The starting design was an 89-residue, three-helix minibinder set against a HTH LytTR-type domain-containing protein from Bacillota. All structures and outcomes here were computed, not measured.

Target sequence: MKYYKEVFKKRIAVKVKRQHRYLEINDIMYVESDKHVLNIHLKDSRVIQTTEKLSELEKTINSKRFIRCYQSYLVNMDYIKDAKTDFILSNDIRIPIRVRGRKEIIERYHKYYSAERMNDHL

Starting binder: MPIPHFSPPEKLELLEVYRDPARRAVREAALDMENPAMARYFREGIPLLRHIRRLIRAQLERGEAPSDRTVHETHLAALRIVQGVAAAQ

A model of the two together, with the target as the first chain:
């Protein structure tokens, strides 16, 4: 039972203080760059801080589900419930979408969610 | 590997466990359909998600749990798509 569940999890190592902490990427809601640290916001409201660069964390995550909608934000699209001039997350946090290329970013969000709607016509 | 026996509640839990990552993989593949591998995983993933939904509905609505073999084969199909999409990125 446990094996059948664990094989679908994807974990990444993140440097926290002097240690590595392993995070399941499906639990990451969004990442915010603030001065010299990244704030990794988890679905359970915990915040993990790291001194890694946002661009390097994005590469480590290596998942198209994460969208760089603003210079200082990386957002997991699984937690976006609406899109206007900003993204509205499942916990009602609003994340800005950059003005340049906004239409493309919003189209990517809609494309991500439309894929399975093809199955709902039964 | 021998096919393990699962109780009906365990089978339902496993089908839900397979559905979520398969759904995410299909959504990821949809973002990169110009890649032939992604297009293939997308096309294969849609009927798998439909199959999983039918199995869940049959069990919840009619008490008809799938066989242990069907649960195992569904696991293998989901794993192949999830791993394939991850490797094609």
């Amino acid at each position: 039972m446990k094996y059948y569940k664990e094989v679908f999890k994807k974990r990444i190592a993140v440097k926290v203080k002097r240690q590595h902490r392993y995070l399941e990427i499906n639990d990451i809601m969004y990442v915010e760059s603030d001065k010299h640290v990244l704030n990794i916001h988890l679905k359970d409201s915990r915040v993990i801080q790291t001194t890694e660069k946002l661009s390097e964390l994005e590469k480590t995550i290596n998942s198209k589900r994460f969208i760089r909608c603003y210079q200082s934000y990386l957002v997991n699209m699984d937690y976006i419930k609406d899109a206007k001039t900003d993204f509205i997350l499942s916990n009602d946090i609003r994340i800005p979408i950059r003005v340049r290329g906004r239409k493309e970013i919003i189209e990517r969000y809609h494309k991500y969610y439309s894929a399975e709607r093809m199955n709902d016509h039964l | 590997m021998p096919i393990p026996h699962f109780s009906p509640p365990e089978k339902l839990e496993l089908l839900e466990v397979y559905r979520d990552p398969a759904r995410r993989a299909v959504r990821e593949a949809a973002l990169d359909m110009e890649n032939p591998a992604m297009a293939r995983y997308f096309r294969e993933g849609i009927p798998l998600l439909r199959h999983i939904r039918r199995l869940i509905r049959a069990q919840l609505e009619r008490g008809e749990a799938p066989s242990d073999r069907t649960v195992h084969e569904t696991h293998l199909a989901a794993l192949r798509i999830v791993q394939g999409v991850a490797a094609a990125q």

The binder's first helix lay across two patches. Its early turns, helped by the preceding loop and helix 3, covered the target's N-terminal Met1, Tyr4, Lys5, Val7 and Phe8. Its later turns met a more polar surface, comprising the target's Ser63–Arg65 loop and the helix bearing Tyr112 and Glu116.

## Round 1: position 13

The swap p.Glu13Ile replaced a helix 1 glutamate that touched target Met1 and formed a salt bridge with Lys5. It sharply weakened predicted affinity. No reliable pose emerged, so I could only suspect that a greasy side chain was unwelcome beside that lysine.

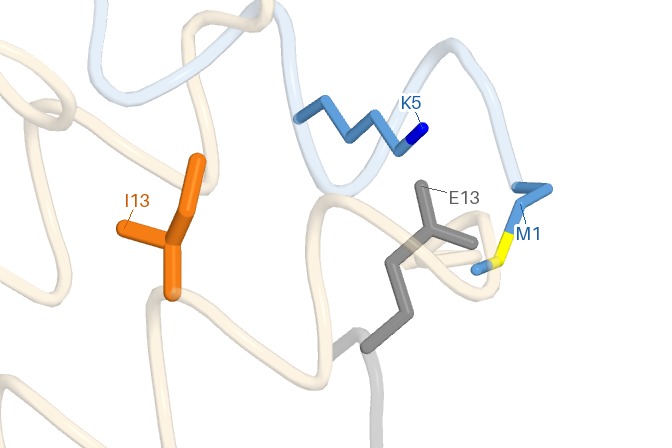
The p.Glu13Ile variant overlaid on the earlier pose near target Met1 and Lys5, with the old side chain gray, the new orange and target residues blue. The close-ups each come from a single predicted structure, whose polar contacts are dashed; some don't hold up in repeat predictions, and the text doesn't count them.

## Round 2: position 24

In helix 1, p.Arg24Phe removed an arginine that hydrogen-bonded to target Asn26 and lay against Asp78 and the like-charged Arg65. The predicted verdict was a badly impaired binder. It could not be placed with confidence; losing the polar contacts probably outweighed any relief from repulsion.

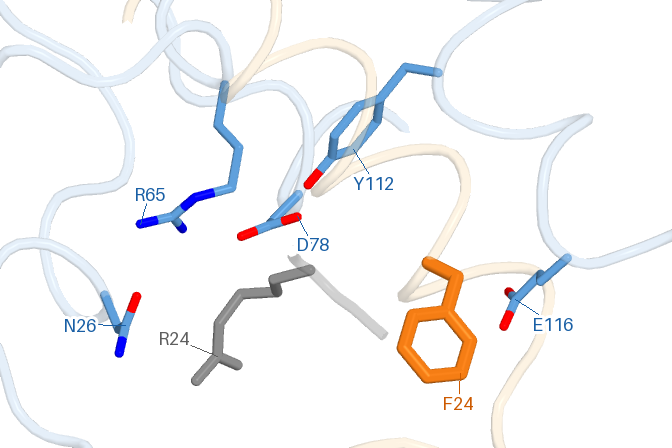
The p.Arg24Phe variant overlaid on the earlier pose, near target Asn26, Arg65 and Asp78.

## Round 3: position 17

The swap p.Val17Phe enlarged a helix 1 residue resting on target Lys5. Against the incumbent, the variant won on predicted affinity and was carried forward. Phe17 kept that contact and reached target Phe8, while binder Leu14 picked up target Lys5. The ring plausibly filled space that valine could not span.

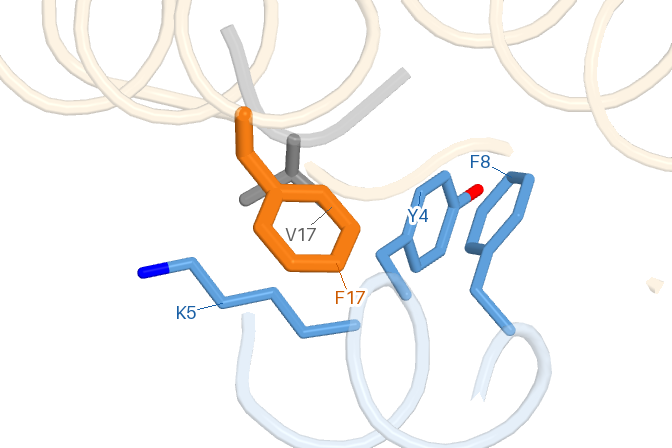
The p.Val17Phe swap with target Tyr4, Lys5 and Phe8.

## Round 4: position 6

In the binder's opening loop, p.Phe6Tyr added a hydroxyl to a ring touching target Met1 and Tyr4. Predicted affinity fell steeply. Tyr6 made no lasting contact, and binder Pro4, Glu10 and Leu14 lost target Tyr4, Met1 and Lys5 respectively, although Leu14 gained target Tyr4. Perhaps the hydroxyl resisted burial and displaced the loop.

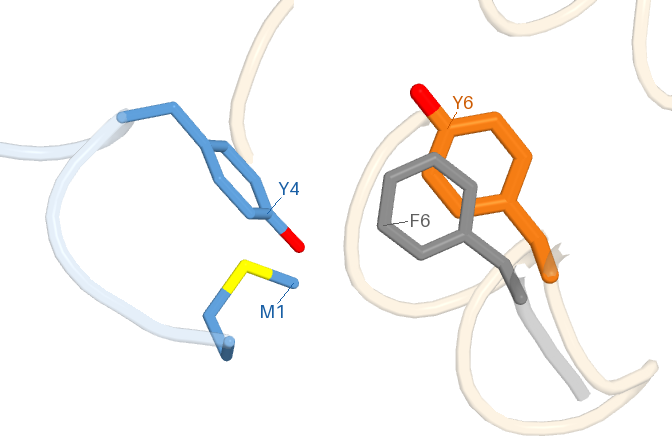
The p.Phe6Tyr swap with target Met1 and Tyr4.

## Round 5: position 75

On helix 3, p.His75Phe exchanged a ring lying against target Tyr4 and Phe8. The computed verdict was an equivalent binder, so the incumbent stayed. Phe75 added target Val7 and binder Tyr18 gained target Tyr4, but binder Glu28 lost its hydrogen bond to the target's Lys64 backbone. These changes may have cancelled out.

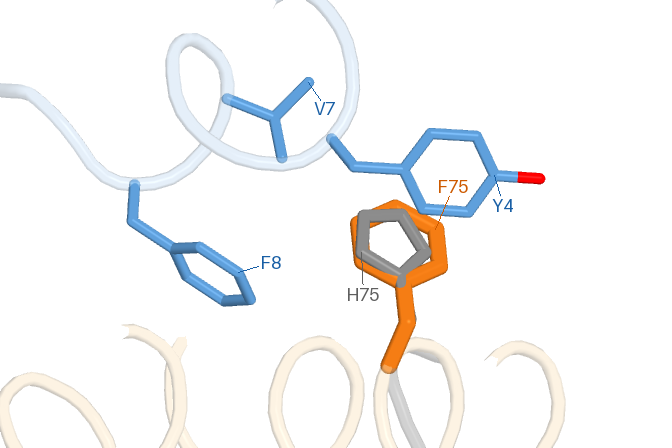
The p.His75Phe swap with target Tyr4, Val7 and Phe8.

## Round 6: position 27

The swap p.Arg27His shortened a helix 1 side chain that lay along target Tyr112, Tyr113 and Ala115 and paired with Glu116. Against the incumbent, it lost heavily on modelled affinity. The pose was uncertain. Histidine, short and mostly neutral, probably could not maintain the salt bridge.

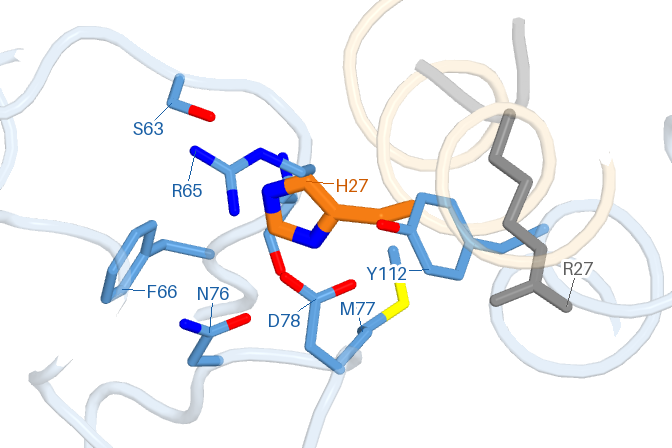
The p.Arg27His variant overlaid on the earlier pose, with target residues including Arg65, Asp78 and Tyr112.

## Round 7: positions 28 and 89

Here p.Glu28Tyr came with p.Gln89Met. Binder Glu28, on helix 1, had hydrogen-bonded to target Ser63 and the Lys64 backbone and paired with Arg65; the binder's terminal Gln89 had hydrogen-bonded to target Lys64. Together the swaps greatly weakened predicted affinity, leaving no trustworthy pose. I suspected the loss of a carboxylate beside a basic loop, but neither swap was tried alone.

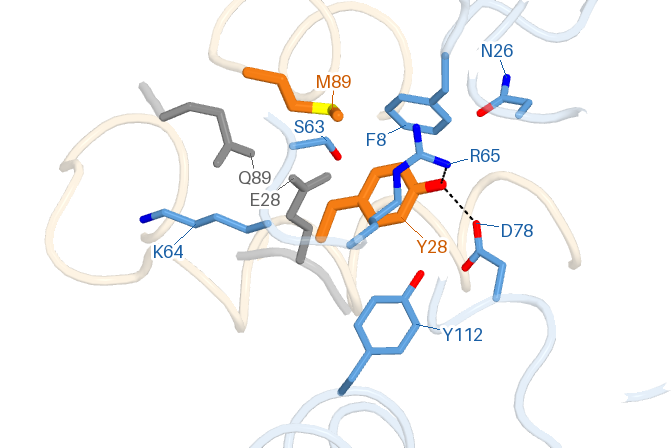
The p.Glu28Tyr and p.Gln89Met swaps with target residues including Ser63, Lys64 and Arg65.

## Round 8: position 27

With p.Arg27Asp, the binder arginine paired with target Glu116 became an acid. The verdict was a severely impaired binder, as modelled. No dependable pose was found. Aspartate would likely repel that glutamate and, like histidine, lack arginine's reach along the target's tyrosines.

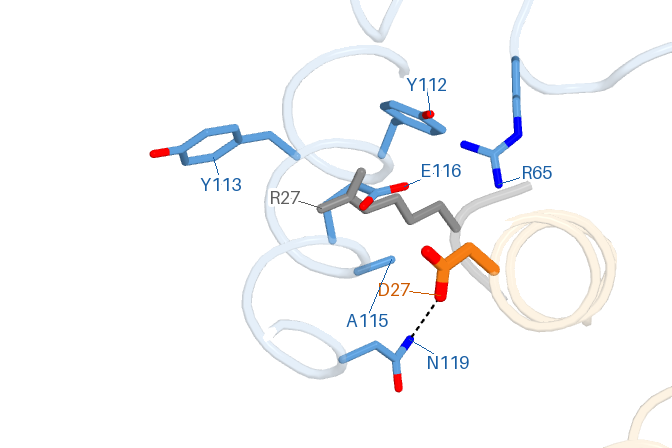
The p.Arg27Asp swap with target residues including Tyr112, Tyr113 and Glu116.

## Round 9: positions 14 and 49

This round combined p.Leu14Val, at a helix 1 residue touching target Met1 and Lys5, with p.Leu49Asn, at a helix 2 residue that only grazed target Glu116. The variant lost to the incumbent by a wide margin on predicted affinity. Its placement was unresolved. Valine may have been too short, or asparagine may have unsettled the binder's fold; the effects could not be separated.

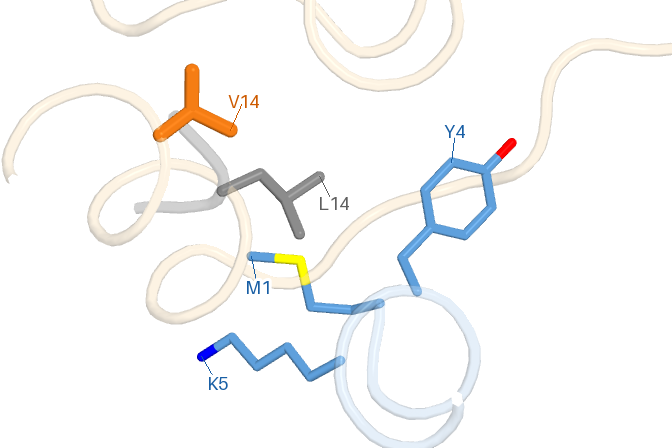
The p.Leu14Val swap overlaid on the earlier pose, near target Met1, Tyr4 and Lys5.

## Round 10: position 14

Next, p.Leu14Tyr put a ring where the same leucine met target Met1 and Lys5. This weakened predicted affinity. Tyr14 kept target Lys5 but traded Met1 for Tyr4, and binder Glu13 also lost target Met1. Leucine's shape seemed better suited to holding that methionine close.

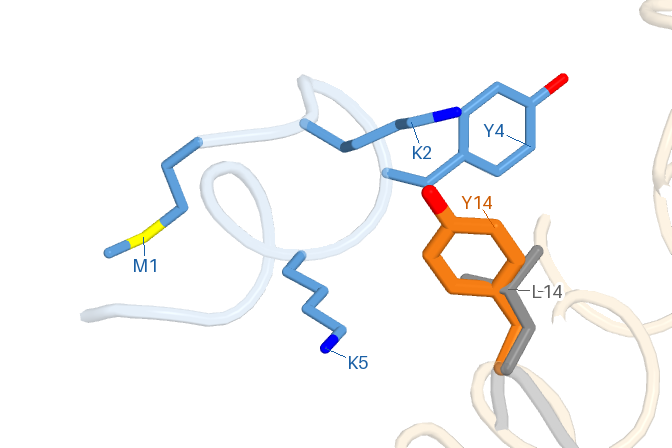
The p.Leu14Tyr swap with target Met1, Lys2, Tyr4 and Lys5.

## Round 11: position 60

On helix 2, p.Leu60Arg changed a residue with no persistent target contact. The predicted verdict was an equivalent binder, and the swap was not kept. Arg60 also stayed clear of the target, which probably explained the indifference.

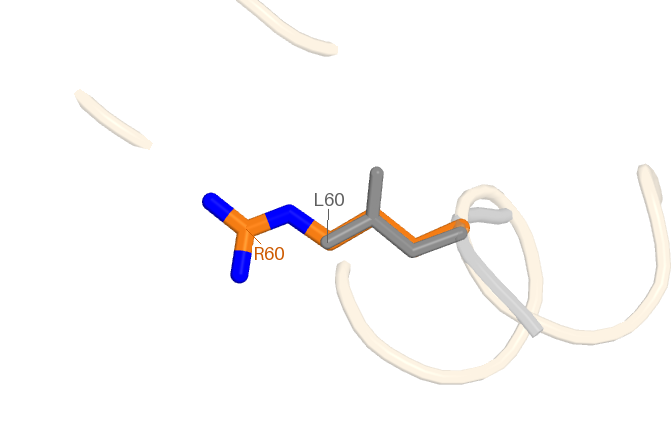
The p.Leu60Arg swap, with no target residue near enough to draw.

## Round 12: positions 21 and 72

The swaps p.Pro21Gln and p.His72Leu changed a helix 1 proline touching target Phe8 and a helix 3 histidine hydrogen-bonded to target Tyr4. The pair beat the incumbent on predicted affinity, and both were carried forward. Gln21 still touched target Phe8, while Leu72 had no stable target partner. New salt bridges joined binder Arg24 to target Asp78 and binder Arg53 to target Glu116. Removing proline may have relaxed helix 1, though neither swap could be credited alone.

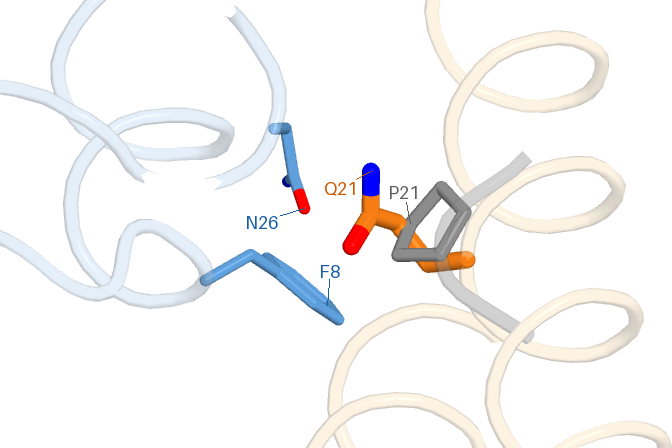
The p.Pro21Gln swap with target Phe8 and Asn26.

## Round 13: positions 75 and 76

On helix 3, p.His75Phe returned alongside p.Leu76Arg. The histidine had rested on target Tyr4 and Phe8; the leucine had no regular contact. Predicted affinity was essentially unchanged, and neither swap was kept. Phe75 spread over target Tyr3, Tyr4, Val7 and Phe8, binder Tyr18 hydrogen-bonded to the target's Tyr4 backbone, and Arg76 remained unengaged. The contacts did not explain why this brought no gain.

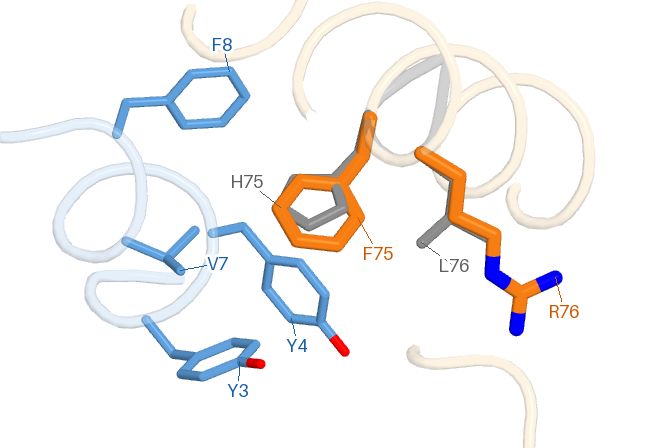
The p.His75Phe and p.Leu76Arg swaps with target Tyr3, Tyr4, Val7 and Phe8.

## Round 14: positions 10 and 27

In helix 1, p.Glu10Lys altered a residue touching target Met1, and p.Arg27Leu removed the arginine bridging to target Glu116. The computed verdict was a greatly impaired binder. Lys10 still touched target Met1, and Leu27 lay against target Tyr112, Ala115 and Glu116, without the salt bridge or Tyr113. Binder Glu13 and Leu14 lost target Met1, and binder Ala30 lost target Ala115. This fitted the earlier arginine replacements, though the charge reversal at position 10 may have contributed.

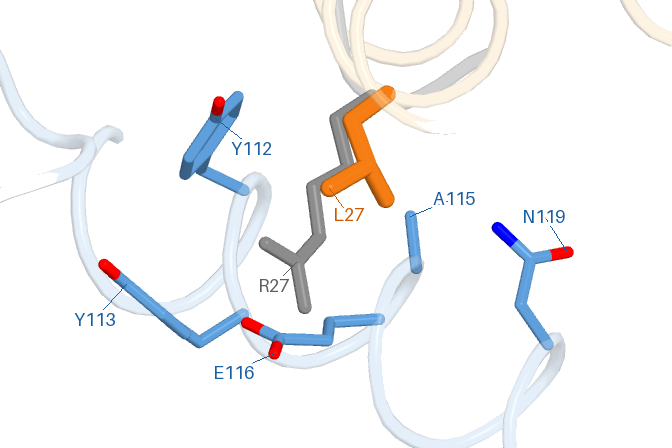
The p.Arg27Leu swap with target Tyr112, Tyr113, Ala115, Glu116 and Asn119.

## Round 15: positions 13 and 78

Here p.Glu13Thr replaced the glutamate contacting target Met1 and Lys5, and p.Ala78Ser changed a helix 3 residue against target Phe8. The variant tied with the incumbent on predicted affinity and was set aside. Thr13 kept only target Met1, and Ser78 retained target Phe8. The salt bridge thus looked dispensable here. Threonine's polarity might explain the contrast with isoleucine, but the surrounding binder had also changed.

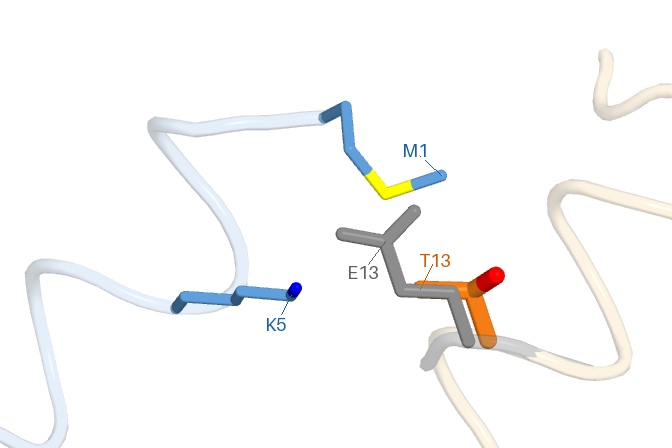
The p.Glu13Thr swap with target Met1 and Lys5.

## Round 16: position 50

On helix 2, p.Arg50Lys replaced an arginine that had touched target Leu122 at the start but no longer held a consistent contact. It left predicted affinity about where it was, and the incumbent stood. Lys50 was similarly unengaged, so the conservative swap presumably had little to disturb.

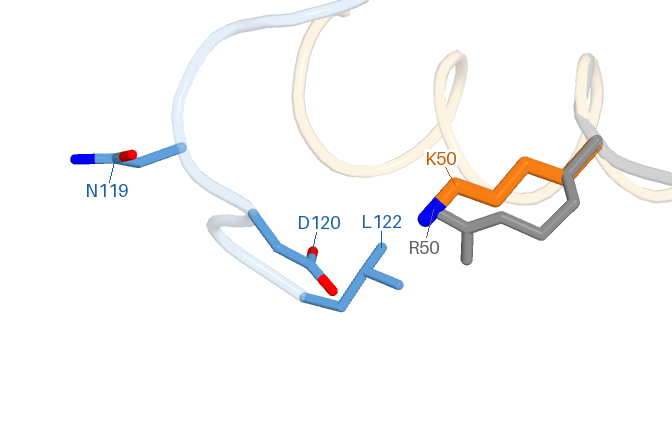
The p.Arg50Lys swap with target Asn119, Asp120 and Leu122.

## The final design and what the target favored

The best design came from round 12, carried p.Val17Phe, p.Pro21Gln and p.His72Leu, and was predicted to bind far better than the start, with a confidently modelled interface.

Final binder: MPIPHFSPPEKLELLEFYRDQARRAVREAALDMENPAMARYFREGIPLLRHIRRLIRAQLERGEAPSDRTVLETHLAALRIVQGVAAAQ

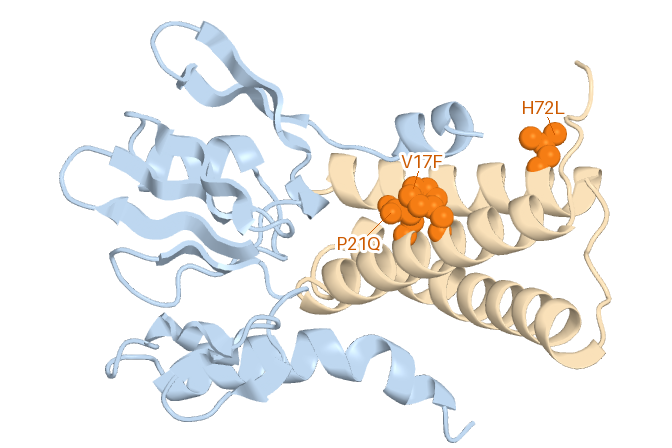
The final complex, with the target pale blue, the binder pale orange and side chains differing from the start as orange spheres.

At the target's N-terminal patch, the predictions favored fitted hydrophobic side chains on the binder: Phe17 over target Lys5 and Phe8, leucine at 14, and phenylalanine rather than tyrosine at 6. Binder His75, Ala78, Leu79 and Val82 completed the cover around target Phe8, with no benefit from phenylalanine at 75. Glutamine at 21 and leucine at 72 were favored as a pair.

At the polar patch, they favored long, charged binder side chains: Arg24 toward target Asp78, Arg27 toward target Glu116 and, less certainly, Glu28 against the target's Ser63–Arg65 loop. Binder positions 50 and 60 tolerated the swaps tried but offered no gain. The predictions argued against isoleucine at 13, tyrosine at 14, phenylalanine at 24 and, most consistently, giving up arginine's length and charge at 27.